Student: What surface does this nanobody cover on its target, an archaeal nucleoside 2-deoxyribosyltransferase?

The target sequence is: MKIYLAGKLGTESEKERLLKIDLLCKSIGLDTFLPHRDVGICRGIDDVERVFHGDIIEGFNECDLVIASLDGLNVGSGTAWELGYAYAKGIPSIGLKIDEPVEEAIEYLSAIVIGSMPIVRSLEELKNKIIEILNLKV

The starting nanobody is: QVQLQESGGGLVEAGGSLRLSCLGSGLVSGLLIMGWFRQAPGKEREFVASIYTGSGSTNYADSVKGRFTISRDNAKNTVYLQMSSLKPEDTAVYYCAGRDIFGRDVWGQGTQVTVSS

Folding the sequences together gives this model.
Amino acid sequence: MKIYLAGKLGTESEKERLLKIDLLCKSIGLDTFLPHRDVGICRGIDDVERVFHGDIIEGFNECDLVIASLDGLNVGSGTAWELGYAYAKGIPSIGLKIDEPVEEAIEYLSAIVIGSMPIVRSLEELKNKIIEILNLKV
Amino acid sequence: QVQLQESGGGLVEAGGSLRLSCLGSGLVSGLLIMGWFRQAPGKEREFVASIYTGSGSTNYADSVKGRFTISRDNAKNTVYLQMSSLKPEDTAVYYCAGRDIFGRDVWGQGTQVTVSS
């Protein structure tokens, strides 16, 4: 089971949201790909090729699931691109939006993000959703 | 939208081998995990094997471990069950199943496997 963690990384708060998701996944025995940990942040034009290749070519290789942090006032261009790429490759996604209901965020999440994935409202709901969808044995 | 179609079932002698195929069609991008279940006459349907469609990680029921192998061909949207060292107790209808990100299950119609002694 390989999970790609998508989300904005511009602030410490944004990084902390992703790290909480990472910790949750690890607590239930799941491997994660976390872009700023596993590839590093793009600091300028010289990093662009390395970051794209690391995140997209290597990060999505044999990936089972994307979990996207959707808190804040926009999705972020990188996250939106990754979600579209995952959809085209047949990689399902789960969104996490804690700060407000999806109904209040339609304009900046867009119908395309909302319509392409389940979106949960808490880390507890995220954990339960992951466990539910991964247990085919029942 | 997503449809699963099994093939490859039949009659085989004990100790023999058989390969089942499960072809997915429609919006296959929604399936996270696929697998095989089986139901013998008078028994409840039981889990056989599963595979994650991305990573290829597998799980097996104890009763088939070491004898059956699940695999996938993403280019063909097909999941396989290679059955070896077949026993009469493996006789059942084998069902392909998948689960999407919303937790919805999809099932094939089943294929009969009969193992003669």

Tutor: It covers the target's last helix and tail, its amino terminus, and neighbouring strands and loops. Every structure and binding effect here is computed, not measured. Numbering runs sequentially along each chain, without an antibody scheme.

Student: What does Gly103→Leu in the binder's CDR3 do?

Tutor: Predicted affinity falls, so the starting design remains the current lead. Glycine only grazes target Lys129 and Ile133. The leucine candidate has no reliable placement, so contacts cannot explain the loss.

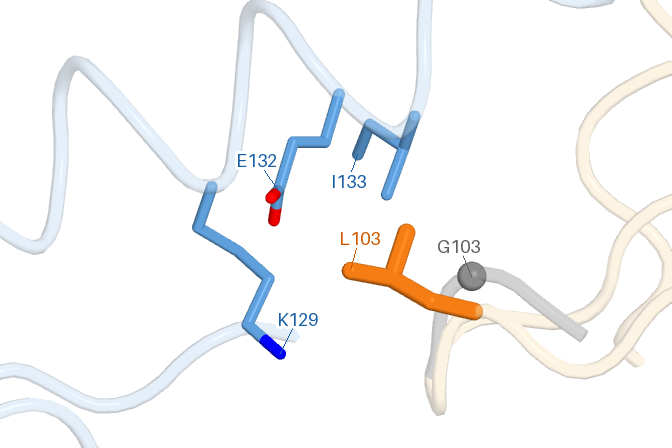
Gly103→Leu beside target Lys129, Glu132 and Ile133, with the old residue gray, the new orange and the target blue. Only one of the repeated predictions is pictured each time, with dashes for its possible hydrogen bonds; the text counts only contacts that most of the models share.

Student: And Ser55→Pro in CDR2?

Tutor: It is expected to reduce affinity and is dropped. Serine hydrogen-bonds to target Asp64 through both side chain and backbone, and to the Glu62 backbone. Proline's placement is uncertain, but lacking a hydroxyl and an amide hydrogen, it probably disrupts this network.

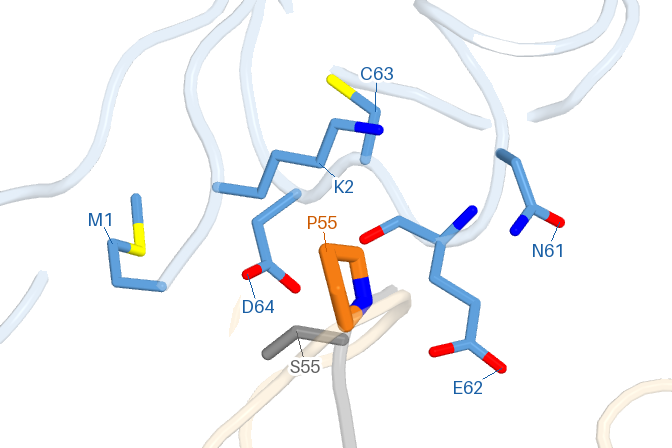
Ser55→Pro, overlaid on the earlier pose, near target Glu62 and Asp64.

Student: What about Tyr52→Leu, also in CDR2?

Tutor: Predicted affinity rises, making this the current lead. Tyrosine rests against target Met1, Asp64 and Leu134; leucine keeps the first two. A smaller hydrophobic group may fit more easily, though the contacts alone don't explain the gain.

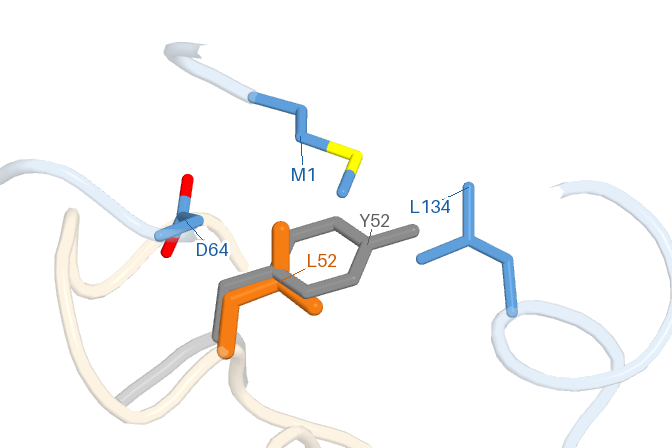
Tyr52→Leu with target Met1, Asp64 and Leu134.

Student: How does Leu32→Ile in CDR1 fare with Ile101→Tyr in CDR3?

Tutor: That candidate is far less likely to bind, by the model, and is discarded. In the lead, binder Leu32 meets target Asp64, Pro92 and Ile133, while binder Ile101 nestles against target Pro92, Ile94 and Pro118. No dependable pose emerges. Tyrosine may be too bulky, but the two changes aren't separated.

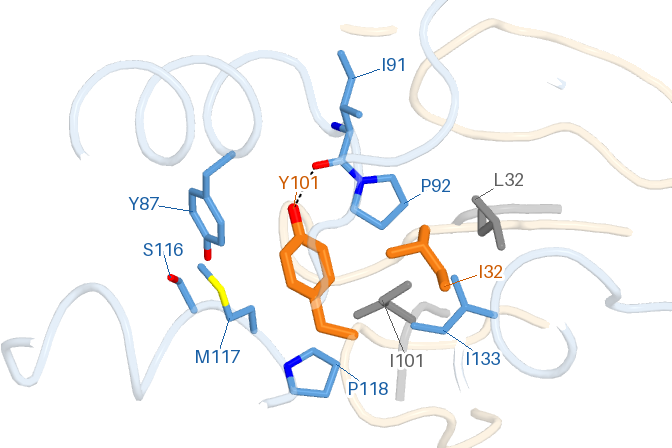
Leu32→Ile and Ile101→Tyr near target Pro92, Pro118 and Ile133.

Student: And Ile101→Phe alone?

Tutor: Predicted affinity falls sharply, so isoleucine stays. Besides its hydrophobic contacts, its backbone hydrogen-bonds to target Lys129. The phenylalanine candidate cannot be placed reliably, suggesting that the space by the target's prolines cannot take a ring.

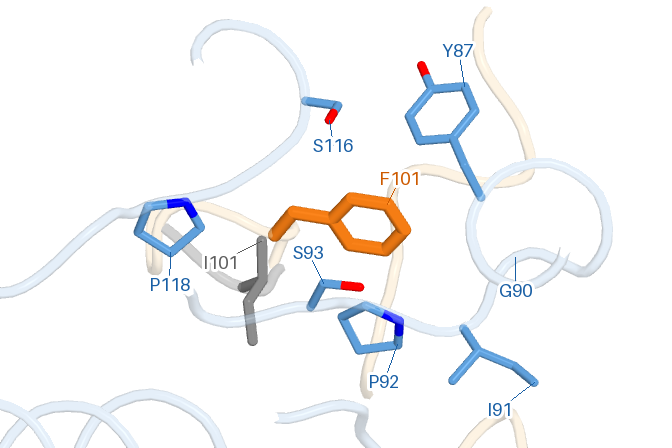
Ile101→Phe near target Pro92, Ser93 and Pro118.

Student: What happens with Ile33→Glu in CDR1 plus Leu52→Phe?

Tutor: The pair is predicted to diminish binding greatly and isn't kept. Binder Ile33 lies against target Leu136, and binder Leu52 against target Met1 and Asp64. The new contacts are unresolved; a charge beside leucine, the larger ring, or both could be responsible.

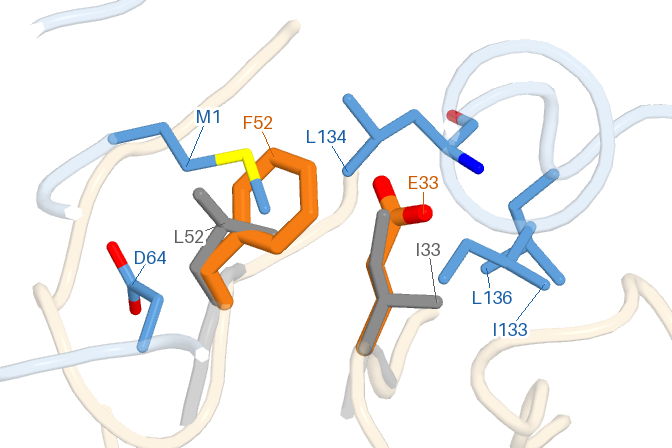
Ile33→Glu and Leu52→Phe, overlaid on the earlier pose, near target Met1, Asp64 and Leu136.

Student: How about Ser55→Arg?

Tutor: Predicted affinity drops, and serine stays. Arginine might seem a natural partner for target Asp64, but no convincing arrangement appears. As with proline, losing serine's compact hydrogen bonding to that carboxylate is a plausible cost.

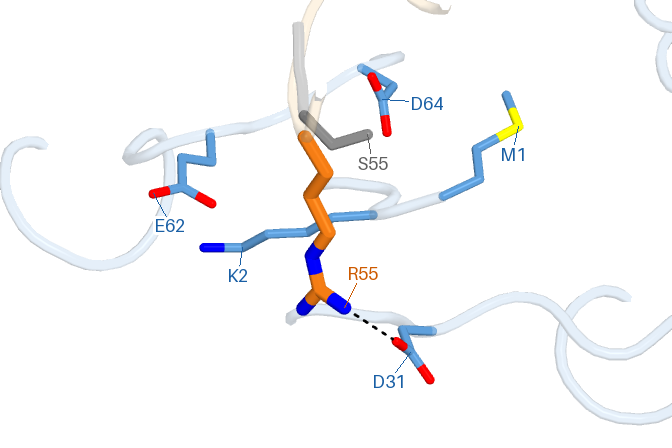
Ser55→Arg near target Met1, Glu62 and Asp64.

Student: What does Phe102→Tyr do in CDR3?

Tutor: It is expected to enhance affinity and joins the current lead. Either ring lies against target Met117 and Pro118. Tyrosine loses a backbone hydrogen bond to target Lys129, but its hydroxyl bonds to the Met117 backbone, which probably helps. Target Ile133 also gains a backbone hydrogen bond from binder Arg99 and contact with binder Ile101.

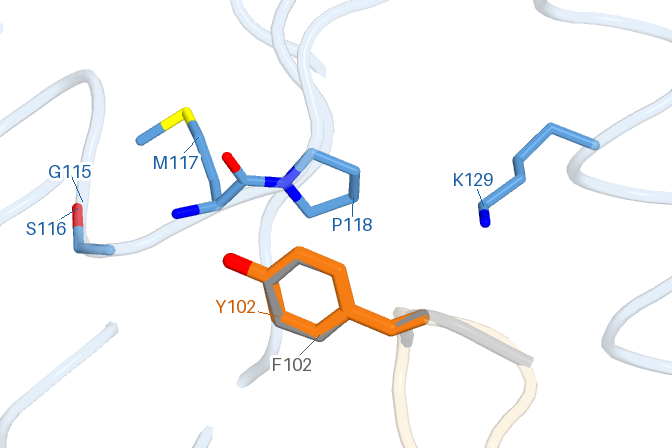
Phe102→Tyr with target Met117, Pro118 and Lys129.

Student: And Gly30→Arg in CDR1?

Tutor: Predicted affinity is about unchanged, so the lead stands. Glycine just brushes target Gly90, whereas arginine reaches target Tyr87, leaning on it and forming a hydrogen bond. These added contacts bring no evident benefit.

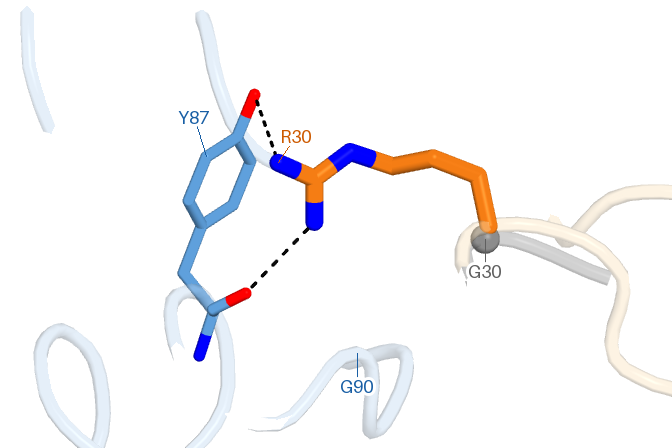
Gly30→Arg with target Tyr87 and Gly90.

Student: What about Ile33→Gln with Gly103→Leu?

Tutor: This candidate is less likely to bind, by the model, and is set aside. Glutamine keeps isoleucine's contact with target Leu136, and leucine reaches target Lys129, Glu132 and Ile133, but binder Arg99 loses its bond to that Ile133. A polar group against Leu136 may be the cost, though it isn't tested alone.

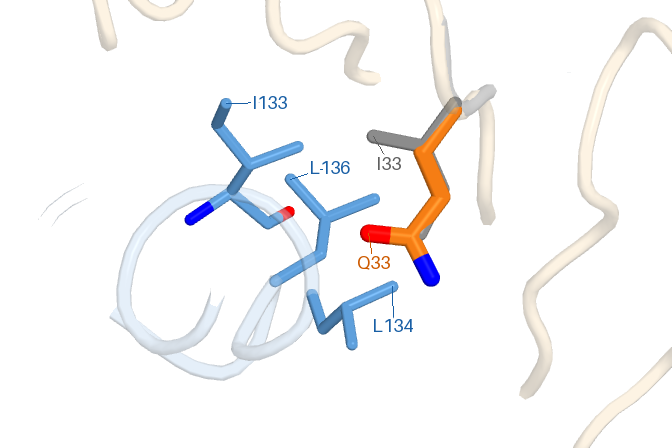
Ile33→Gln near target Ile133, Leu134 and Leu136.

Student: How do Leu32→Ile and Ile101→Val fare together?

Tutor: Predicted affinity holds roughly steady, and neither is adopted. Binder position 32 still touches target Leu65, Pro92 and Ile133. Valine keeps target Pro92, Ile94 and Pro118 but gives up Ile133 and the bond to Lys129, so those contacts may be dispensable.

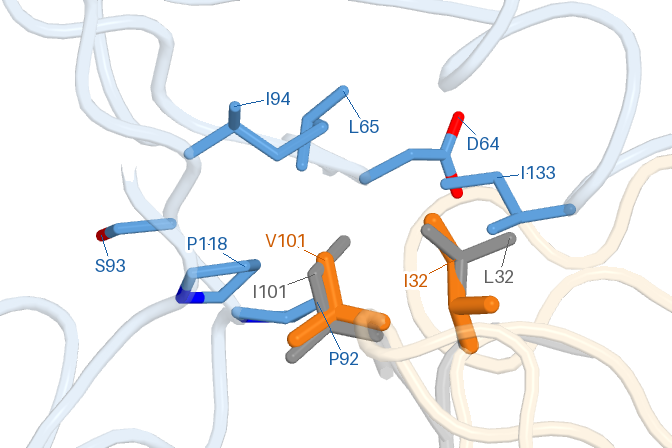
Leu32→Ile and Ile101→Val among target Leu65, Pro92, Ile94 and Pro118.

Student: And Ile101→Glu with Tyr102→Asp?

Tutor: They are expected to reduce affinity severely and are rejected. The lead's residues cover a nonpolar patch including target Pro92, Ile94, Met117 and Pro118. The candidate has no trustworthy pose; burying carboxylates there would probably cost them their water without compensation.

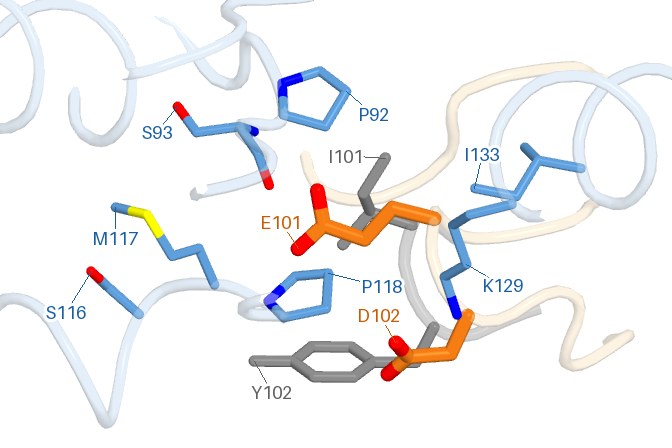
Ile101→Glu and Tyr102→Asp, overlaid on the earlier pose, near target Pro92, Met117 and Pro118.

Student: What happens with Gly30→Arg plus Gly103→Leu?

Tutor: The combination is predicted to boost binding and becomes the current lead. Where the glycines hardly reach the target, arginine hydrogen-bonds to and rests on target Tyr87, and leucine meets target Glu132 and Ile133. Binder Arg99 again loses its bond to that Ile133. Arginine alone is neutral and leucine alone sets the starting design back, so the benefit seems to depend on context.

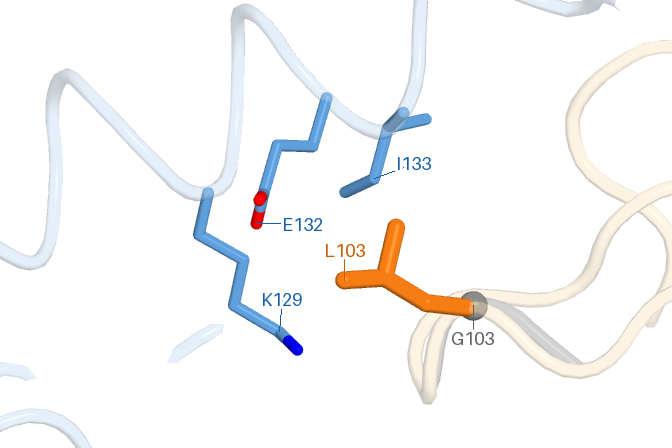
Gly103→Leu with target Lys129, Glu132 and Ile133.

Student: How about Met34→Phe in CDR1 with Arg99→Phe in CDR3?

Tutor: Predicted affinity plunges, so both are dropped. Binder Met34 only skims target Leu136, but binder Arg99 hydrogen-bonds to the backbones of target Glu132 and Asn135 and lies along Ile133 and Leu136. The new pose is uncertain. Phenylalanine cannot make those bonds, although either change could contribute.

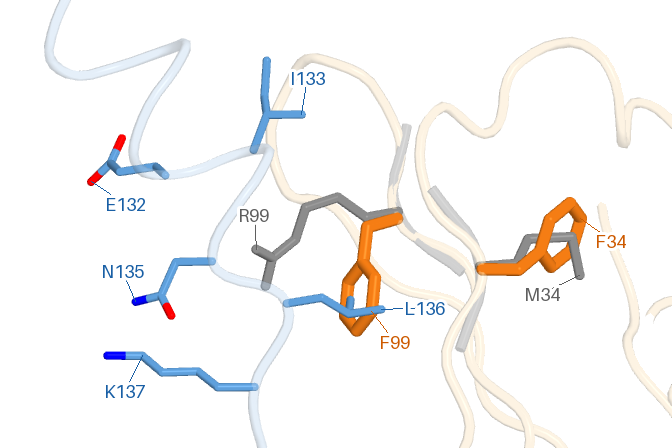
Met34→Phe and Arg99→Phe, overlaid on the earlier pose, near target Glu132, Asn135 and Leu136.

Student: And Gly54→Tyr in CDR2 with Leu103→Lys?

Tutor: By the model, binding becomes much less likely, and the lead stands. The backbone of binder Gly54 bonds to target Asp64, while binder Leu103 sits against target Glu132 and Ile133. Without a reliable pose, crowding by tyrosine and loss of leucine's packing both remain possible causes.

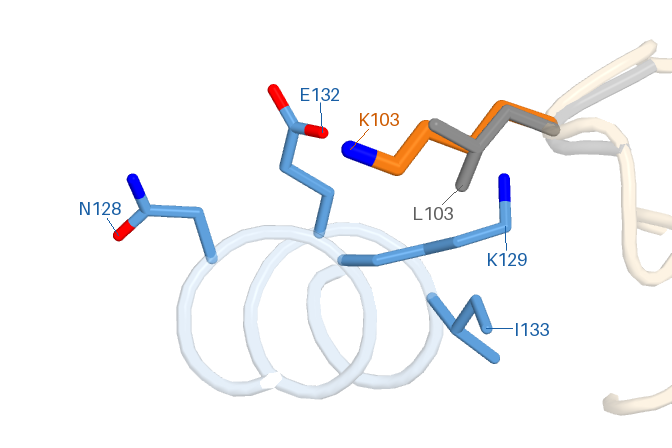
Leu103→Lys, overlaid on the earlier pose, near target Lys129, Glu132 and Ile133.

Student: What does Met34→Arg do?

Tutor: It leaves predicted affinity about level, so methionine stays. Either residue scarcely reaches target Leu136, suggesting a peripheral position. Binder Ser55 regains a backbone bond to target Glu62, without apparent benefit.

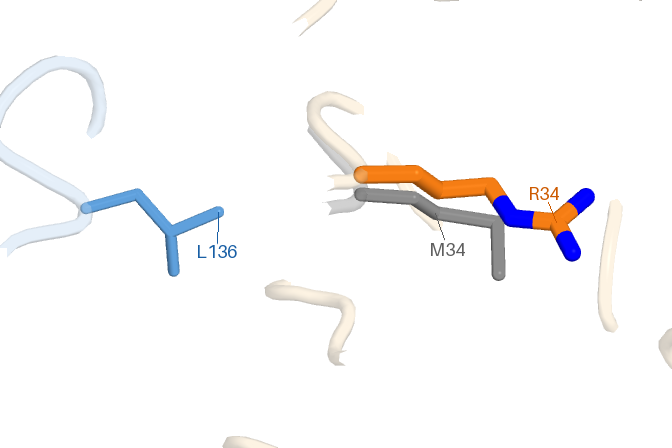
Met34→Arg near target Leu136.

Student: What about Ile101→Ala?

Tutor: Predicted affinity rises, and this candidate becomes the current lead. Alanine keeps only target Pro118, giving up Pro92, Ile94, Ile133 and the bond to Lys129. Meanwhile, binder Leu32 gains contact with target Leu65, and binder Ser55 a backbone bond to target Glu62. The smaller side chain may let the other loops settle better.

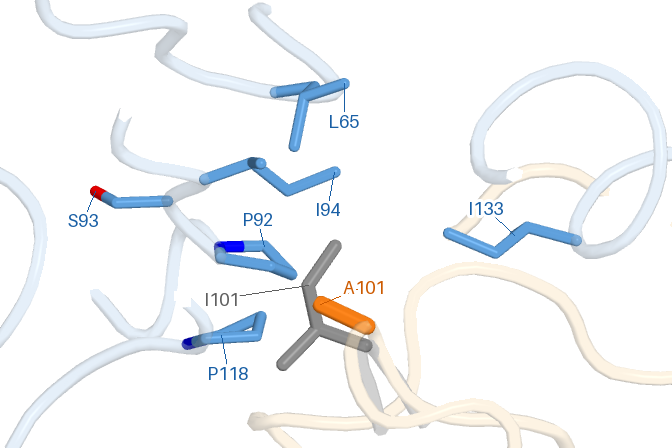
Ile101→Ala among target Leu65, Pro92, Ile94, Pro118 and Ile133.

Student: And Leu52→Asp with Arg99→His?

Tutor: They are predicted to diminish binding greatly and aren't kept. No credible pose emerges. Aspartate would put negative charge where leucine touches target Met1 and the acidic Asp64, and histidine probably cannot match arginine's reach to the backbones of target Glu132 and Asn135. Either could explain the loss.

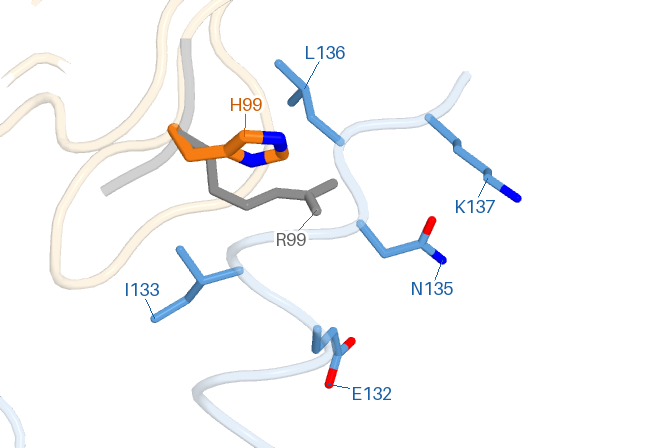
Arg99→His, overlaid on the earlier pose, near target Glu132, Asn135 and Leu136.

Student: Which design comes out best overall?

Tutor: The one carrying Gly30→Arg, Tyr52→Leu, Ile101→Ala, Phe102→Tyr and Gly103→Leu. Its predicted affinity is far above the starting design's, and its interface is modelled with confidence.

Its sequence is: QVQLQESGGGLVEAGGSLRLSCLGSGLVSRLLIMGWFRQAPGKEREFVASILTGSGSTNYADSVKGRFTISRDNAKNTVYLQMSSLKPEDTAVYYCAGRDAYLRDVWGQGTQVTVSS

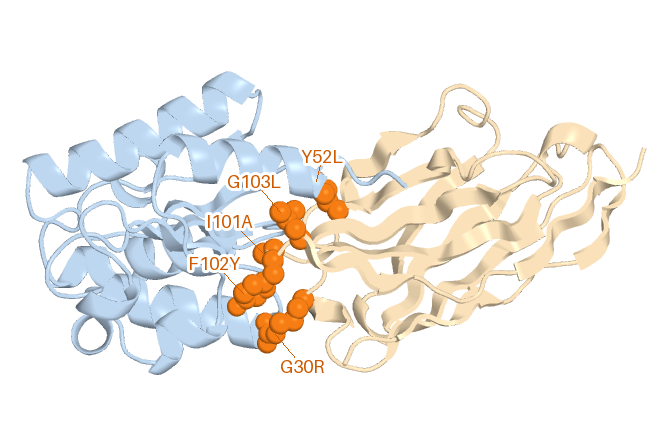
The final complex, with the target pale blue, the binder pale orange and the changed side chains as orange spheres.

Student: So what does this target want from a binder?

Tutor: The predictions favor hydrophobic contact edged with hydrogen bonds, often to the target's backbone. In CDR3, that means Arg99 reaching the end of the target's last helix, a small nonpolar residue at 101, and Tyr102 on target Met117 and Pro118. Binder Leu103 against that helix is favored alongside binder Arg30 on target Tyr87.

In CDR2, they favor leucine at 52 beside target Met1, with binder Gly54 and Ser55 bonding to target Asp64. Binder Leu32 supplies aliphatic contact around target Pro92, while binder Ile33 and framework Phe37 and Arg45 cover the target's tail.

They disfavor aromatic rings at binder position 101 and proline or arginine at 55. With less certainty, since these changes come in pairs, they also argue against replacing Arg99, bulk at 54, polar residues at 33, and acids at 52, 101 or 102.